The target is a DUF4183 domain-containing protein from Amphibacillus.

Target sequence: MNKHRIKGTQVYDWTKKKQCIKISVPIRSAALSIRAETYQYNAQSDGEKYTYTNADERTEYGNRGILDPKKMTLVNLYVNGVLQPTNTYAVKEGELRFQTDRPPIADAPIILHFIKLYLT

Starting minibinder sequence: GKEEVEKKLEKLSEEEQVEAIIVILIIAQRLEAGFSKKFIEDYFEQFFKEKDFSDKVKKVYKAKIKYIFN

A model of the two together, with the target as the first chain:
């Protein structure tokens, strides 16, 4: 699991190189220190199925499965590198279900990016 | 406007400031991906049902959405 410290206005997105988003927050007597823990579940579409489970994980990149989204700050789904609107899928621990008319195109990478942010 | 968002941010506790940062980051990611106002609002409707964020942070969210899309 990769741990990241978020300093001020900077957010890293390994799939995109973008200018930092600047966030001005009044700081009382001490600077905020925010830690990020991330995990990526990786699978590959067969062009046919709509439901992905822990058994579908490409373990070259990790083996933790589909994490419980209720324990995460944020969960993003990317299909073929494109961020998906949340009305196109549902996630629960161990299961990703596509809610689209068609399955992901064959061979498309499927990535669930799990992010937990907390104050340290 | 921008001043309204900044005023609301100044009233937050440390924990609420973390919550507000999370909200602003999510908005920024969706905007960069080209999501509409409606899709972003639908996301947060479910998000706030699942996460116990303070009412002050929800007001920051509403002020931020108004600022961005007006």
């Amino acid at each position: 699991m990769n741990k990241h410290r978020i300093k001020g206005t900077q957010v890293y997105d390994w799939t995109k190189k973008k200018q930092c988003i600047k966030i001005s927050v009044p700081i009382r007597s001490a600077a905020l220190s925010i830690r990020a823990e991330t995990y990526q579940y990786n699978a590959q579409s067969d062009g046919e199925k709509y439901t992905y489970t822990n058994a579908d994980e490409r373990t070259e990149y990790g083996n933790r499965g589909i994490l419980d989204p209720k324990k995460m700050t944020l969960v993003n789904l990317y299909v073929n590198g494109v961020l998906q609107p949340t009305n196109t899928y549902a996630v629960k621990e161990g299961e990703l279900r596509f809610q689209t008319d068609r399955p992901p195109i064959a061979d498309a990478p499927i990535i669930l990016h799990f992010i937990k942010l907390y104050l340290t | 406007g921008k001043e309204e968002v900044e005023k609301k941010l100044e009233k937050l506790s440390e924990e609420e400031q973390v919550e507000a940062i999370i909200v602003i980051l999510i908005i920024a990611q969706r905007l960069e991906a080209g999501f509409s106002k409606k899709f972003i609002e639908d996301y947060f409707e479910q998000f706030f049902k699942e996460k116990d964020f303070s009412d002050k942070v929800k007001k920051v969210y509403k002020a931020k959405i108004k600022y961005i899309f007006n």

All structures and changes in binding described here are predicted, not measured.

Problem. Trial 1 makes I22A, A33Q and K51F in the starting binder, the current lead. In helix 2, I22 packs against target T73 and A33 against target L83, while loop residue K51 hydrogen-bonds to the backbone of target M72. Are these substitutions tolerated without loss of predicted affinity?

Solution. No, predicted affinity is lost, and the binder cannot be placed reliably. Alanine offers less packing surface and phenylalanine has no side-chain hydrogen-bond donor, but no one substitution can be singled out.

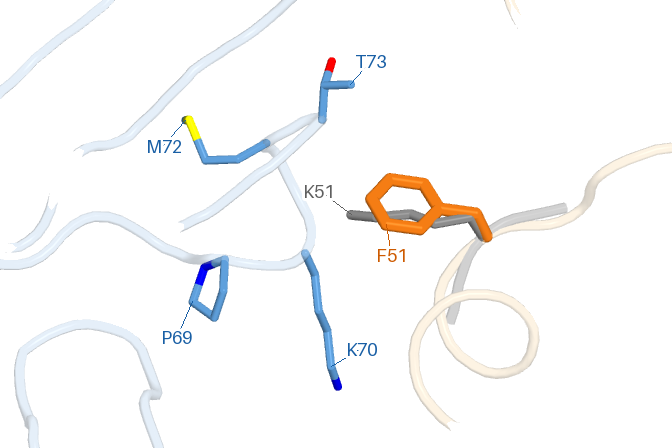
K51F is overlaid on the earlier pose near target P69, K70, M72 and T73, with the old side chain gray, the new one orange and the target blue. In every panel, a dashed line is a polar contact in that particular model; the text follows the consensus of the predictions, so the two can differ.

Problem. Trial 2 puts Q17F, V18W and R30W into helix 2. Q17 grazes target R28 and L32, V18 rests on target I34 and L119, and R30 hydrogen-bonds to target N76 while lying against L83. Is predicted binding gained or reduced?

Solution. It is reduced, and no trustworthy pose emerges. Three bulky rings may crowd the interface, and losing the arginine probably costs the bond to N76.

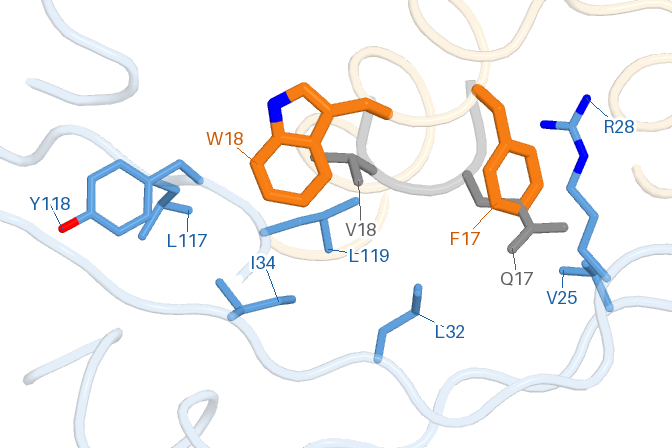
V18W and Q17F are shown with target R28, L32, I34 and L119.

Problem. Trial 3 makes L12V at a loop position with no lasting target contact. Does this weaken or strengthen the binder's modelled grip?

Solution. Neither; the modelled grip is essentially unchanged, and the current lead stays. The pose shifts, but valine also makes no lasting contact, which probably explains the indifference.

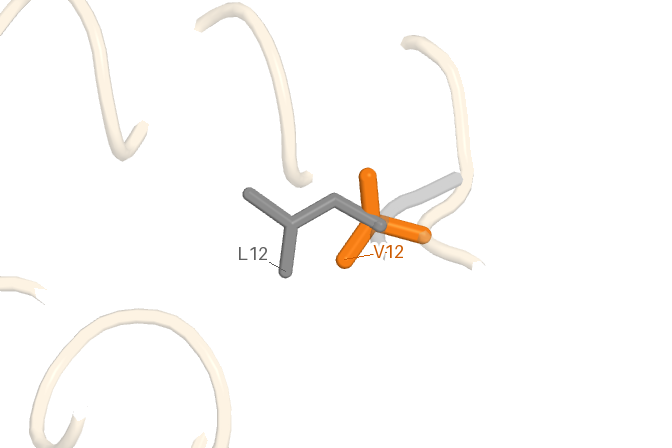
L12V is shown with the old binder overlaid on the new pose and no target residue close enough to draw.

Problem. Trial 4 combines A28I, R30Q and E32Q in helix 2. A28 has no stable contact, R30 engages target N76 and L83, and E32 brushes target K18. Does predicted affinity survive?

Solution. No, it falls, and the binder's placement becomes uncertain. This is a second predicted loss involving R30, hinting that its reach or charge matters, though other substitutions accompany it both times.

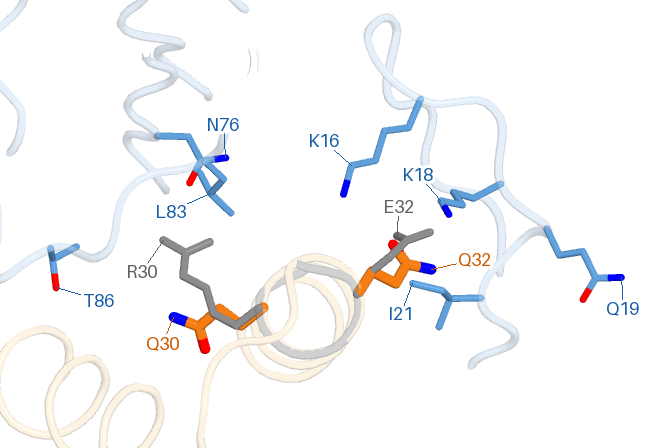
E32Q and R30Q are overlaid on the earlier pose near target K18, N76 and L83.

Problem. Trial 5 introduces L25W and A28W at two helix 2 positions without persistent target contacts. Is computed binding gained or reduced?

Solution. Neither; it is about the same, so the pair is not kept. W25 packs against target L74, I115 and L117, W28 grazes target I21, and binder I22 reaches target L117. Extra hydrophobic contact evidently need not improve the prediction.

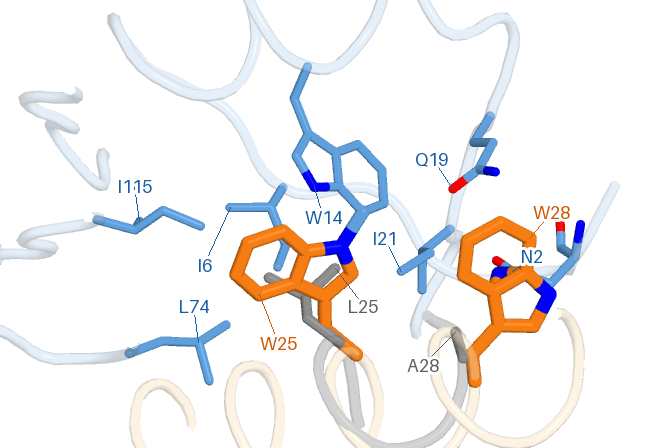
L25W and A28W are shown with target I21, L74 and I115.

Problem. Trial 6 makes I24D in helix 2, where the isoleucine has no regular contact with the target. Does the predicted grip weaken or strengthen?

Solution. It strengthens greatly in the prediction, and this variant becomes the current lead. D24 has no regular contact either, and binder F35 loses its packing on target Q84. The contacts do not explain the gain.

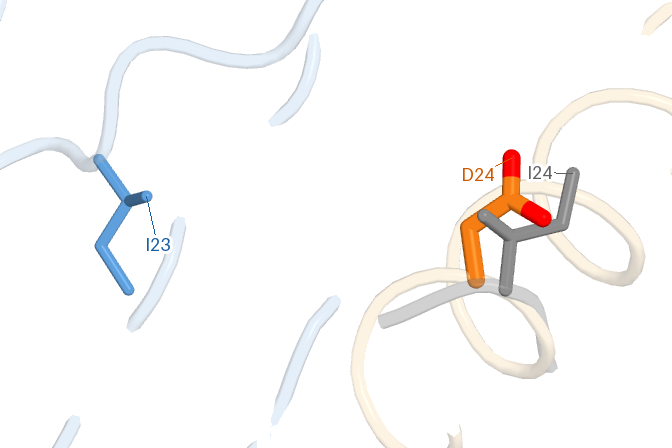
I24D is shown beside target I23.

Problem. Trial 7 adds V5I in helix 1 and V18L in helix 2. V5 has no steady partner, while V18 sits on target I34 and L119. Are they tolerated without loss of predicted affinity?

Solution. Yes, and predicted affinity even improves by a large margin, so both are carried forward. L18 touches target I34, L117, Y118 and L119, I5 meets target V25, and binder Q17 settles against target L32. Leucine's longer reach plausibly fills this hydrophobic strand surface better, although I5 may share the credit.

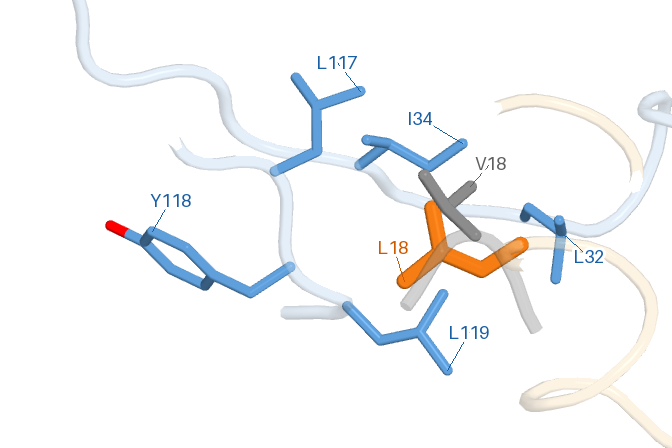
V18L is shown with target I34, L117, Y118 and L119.

Problem. Trial 8 makes L18F, replacing the leucine that covers target I34, L117, Y118 and L119. Is modelled binding gained or reduced?

Solution. Neither; it is about level, and leucine stays. F18 covers the same residues. Binder L9 and I21 gain packing on target I27 and I34 respectively, while binder Q17 leaves target L32. The patch seems to accept either hydrophobic shape.

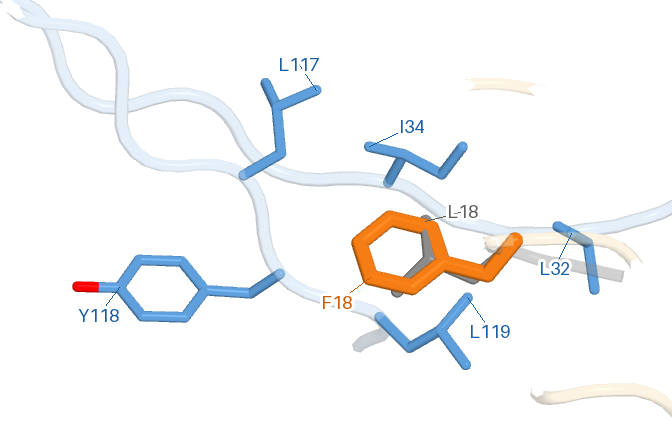
L18F is shown with target I34, L117, Y118 and L119.

Problem. Trial 9 makes F35I in the loop after helix 2, where the ring lies against target L83 and P85. Does this loosen or tighten the predicted grip?

Solution. It loosens the predicted grip. The pose shifts, and I35 keeps only L83. A broad ring probably spans this surface and stacks against proline better than a short, branched side chain.

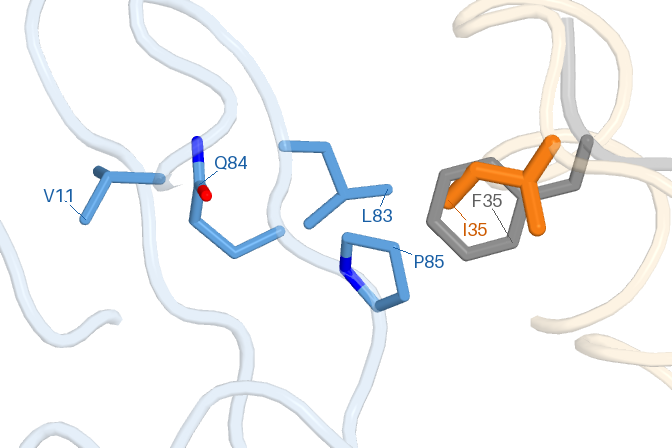
F35I is shown with target L83, Q84 and P85.

Problem. Trial 10 pairs Q29A in helix 2 with F39D in helix 3. In the current lead, Q29 hydrogen-bonds to target N76 and F39 has no lasting contact. Is the pair tolerated without loss of computed affinity?

Solution. Yes, computed affinity is about unchanged, and the current lead stands. In a shifted pose, A29 only skims target L83 and D39 finds no partner. Binder E10 and D24 gain contact with target R28 and I23 respectively, while binder Q17 loses target L32. The Q29 bond appears dispensable, or the new contacts offset its loss.

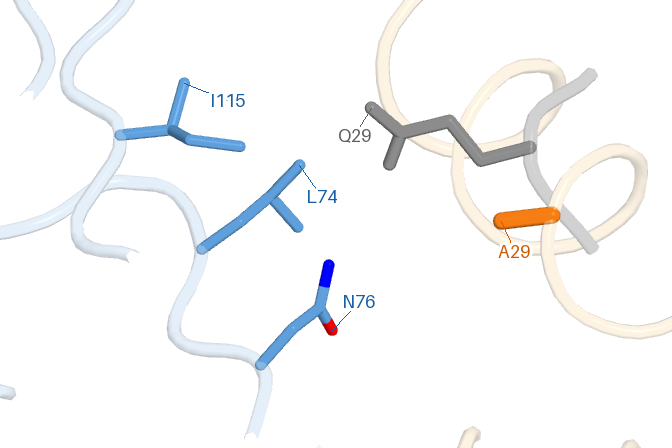
Q29A is shown with target L74, N76 and I115.

Problem. Trial 11 combines L31Q in helix 2 with F35W in the following loop. L31 rests on target I23, and F35 on target L83 and P85. Is predicted binding gained or reduced?

Solution. It is gained, and both substitutions enter the current lead. The pose shifts and W35 spans target L83, Q84 and P85, while Q31 has no steady contact and binder Q17 slips off target L32. A benefit from the broader ring would fit the F35I result, but its effect cannot be separated from that of L31Q.

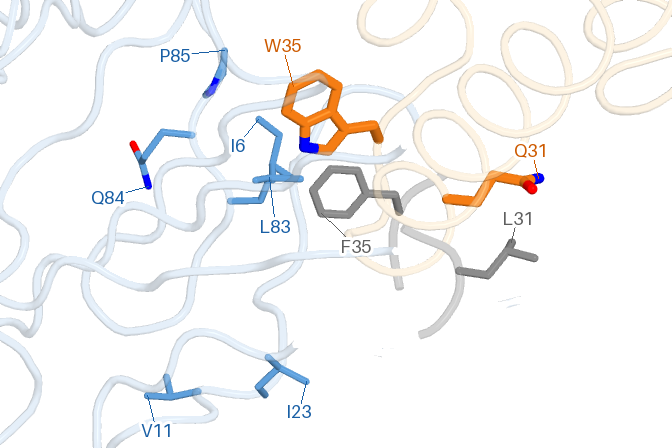
F35W and L31Q are shown with target I23, L83, Q84 and P85.

Problem. Trial 12 makes L18F and R30E. L18 covers target I34 and L117 through L119, and R30 engages target N76 and L83. Does the modelled grip weaken or strengthen?

Solution. The modelled grip weakens sharply, leaving no dependable pose. L18F alone was neutral in an earlier lead, so R30E is the likelier cause. Glutamate is shorter, reverses the charge and cannot donate hydrogen bonds as arginine does.

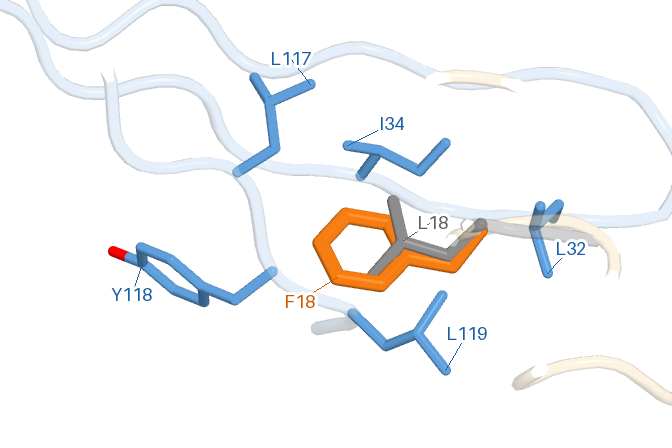
L18F is overlaid on the earlier pose near target I34, L117, Y118 and L119.

Problem. Trial 13 makes E15Q in helix 2, F47Q in helix 3 and K51R in the next loop. E15 grazes target L119, F47 grazes target T73, and K51 bonds to the backbone of target M72. Is predicted affinity preserved?

Solution. No, it drops. In a shifted pose, Q15 still grazes L119, Q47 loses contact and R51 bonds to the T73 backbone instead. Binder E10, Q17 and L25 gain packing on target R28, L32 and L74 respectively, but binder L18 loses target L117. That loss or the missing ring at 47 may outweigh the additions.

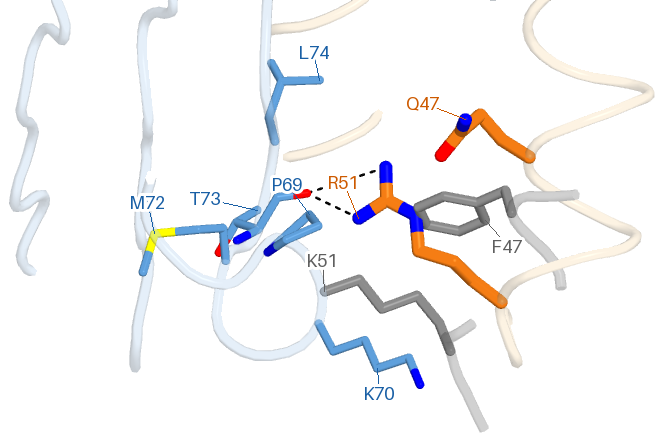
K51R and F47Q are shown with target P69, M72 and T73.

Problem. Trial 14 makes E14D and L18Q in helix 2. E14 lies against target L32, and L18 against target I34 and L117 through L119. Is computed binding gained or reduced?

Solution. It is greatly reduced. The pose shifts, Q18 retains only L119, and binder Y43 leaves target T86. D14 forms a salt bridge with target R28, and new hydrogen bonds link the binder to target S24, P26 and R28. These polar links probably cannot repay the lost hydrophobic packing at 18.

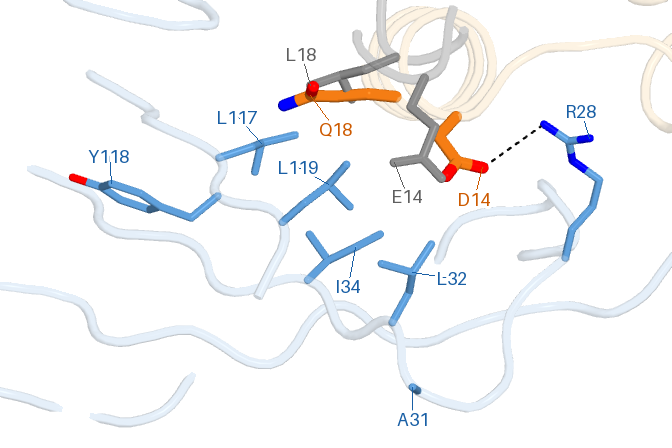
L18Q and E14D are shown with target R28, L32, I34 and L119.

Problem. Trial 15 makes I22Q in helix 2, where the isoleucine packs against target T73. Does this weaken or strengthen the predicted grip?

Solution. It weakens the predicted grip severely. Q22 still touches T73 and binder L25 gains target I115, but binder L18 loses target L117. The likely cost is a polar amide buried beside a hydrophobic patch, along with disturbed packing nearby.

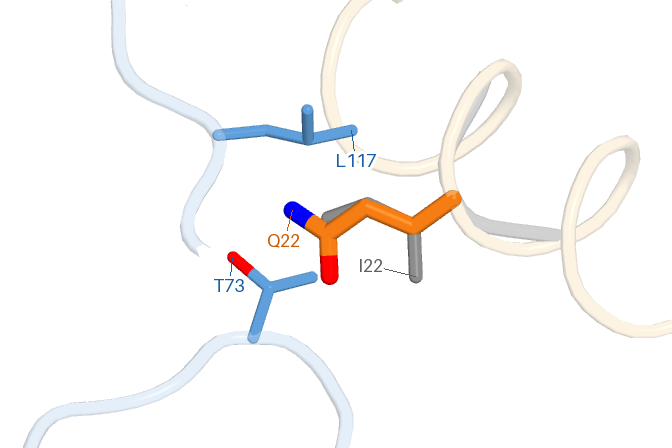
I22Q is shown near target T73 and L117, with the old binder overlaid on the new pose.

Problem. Trial 16 pairs L18A with Y43K in helix 3. L18 covers target I34 and L117 through L119, and Y43 leans on target T86. Are they tolerated without loss of modelled affinity?

Solution. No, modelled affinity falls steeply, and no credible pose remains. Alanine is probably too small for the patch that leucine fills, though losing the tyrosine may contribute.

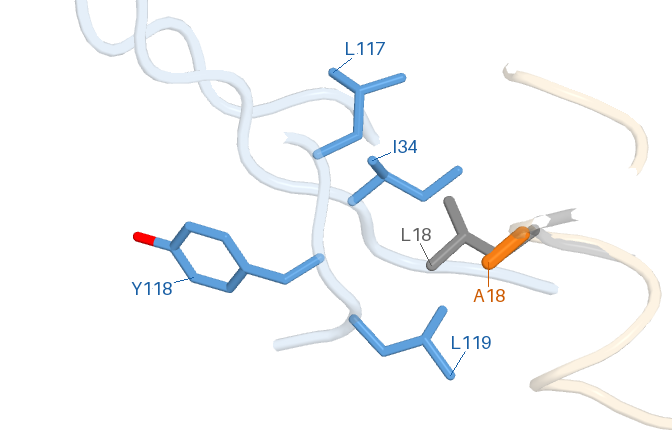
L18A is overlaid on the earlier pose near target I34, L117, Y118 and L119.

Problem. Trial 17 makes E10K in helix 1, Q17L in helix 2 and F47Y in helix 3. E10 has no stable contact, Q17 brushes target L32, and F47 brushes target T73. Is predicted binding gained or reduced?

Solution. It is gained, and all three are kept. The pose shifts, with K10 packing on target I27 and L17 on target V25 and R28. Y47 hydrogen-bonds to the T73 backbone, presumably through its added hydroxyl, and binder K51 gains a bond to the backbone of target P69. Packing and hydrogen bonding may both help, but no substitution is isolated.

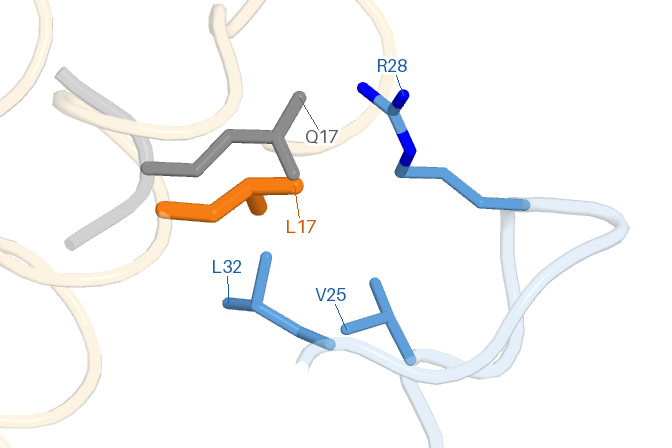
Q17L is shown with target V25, R28 and L32.

This variant is the best overall, with a confidently modelled interface and predicted binding far better than at the start. It carries V5I, E10K, Q17L, V18L, I24D, L31Q, F35W and F47Y.

Final sequence: GKEEIEKKLKKLSEEELLEAIIVDLIIAQRQEAGWSKKFIEDYFEQYFKEKDFSDKVKKVYKAKIKYIFN

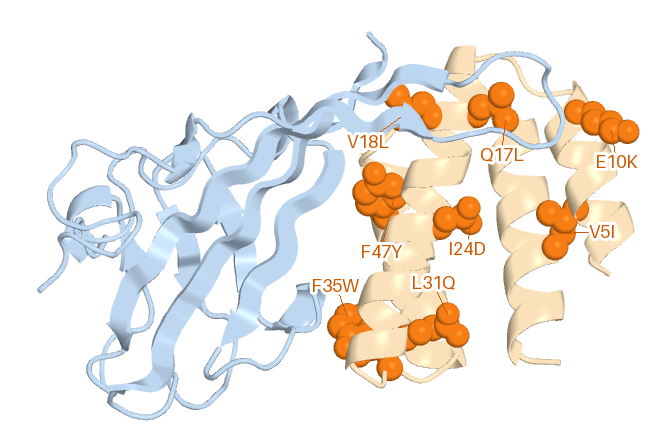
The final complex shows the target in pale blue and the binder in pale orange, with side chains that differ from the start as orange spheres.

The predictions favor a binder that lays a hydrophobic face of helix 2 along the target's strands. Binder position 18 suits leucine or phenylalanine against target I34 and L117 through L119, and position 22 suits isoleucine against target T73. Position 30 appears to need arginine for target N76 and L83, and position 35 a broad aromatic ring over target L83 to P85. Aspartate at 24 is strongly favored, for reasons the contacts leave open. Binder K10, L17, Y47 and K51 supply further packing and backbone hydrogen bonds, though their separate contributions are unknown.

The predictions argue against glutamine at 22 and isoleucine at 35 and, from combined substitutions, against a small or polar residue at 18 or replacing R30. They also warn against adding contacts for their own sake, since extra tryptophans bring no clear gain and new polar bonds do not rescue a variant that loses its hydrophobic packing.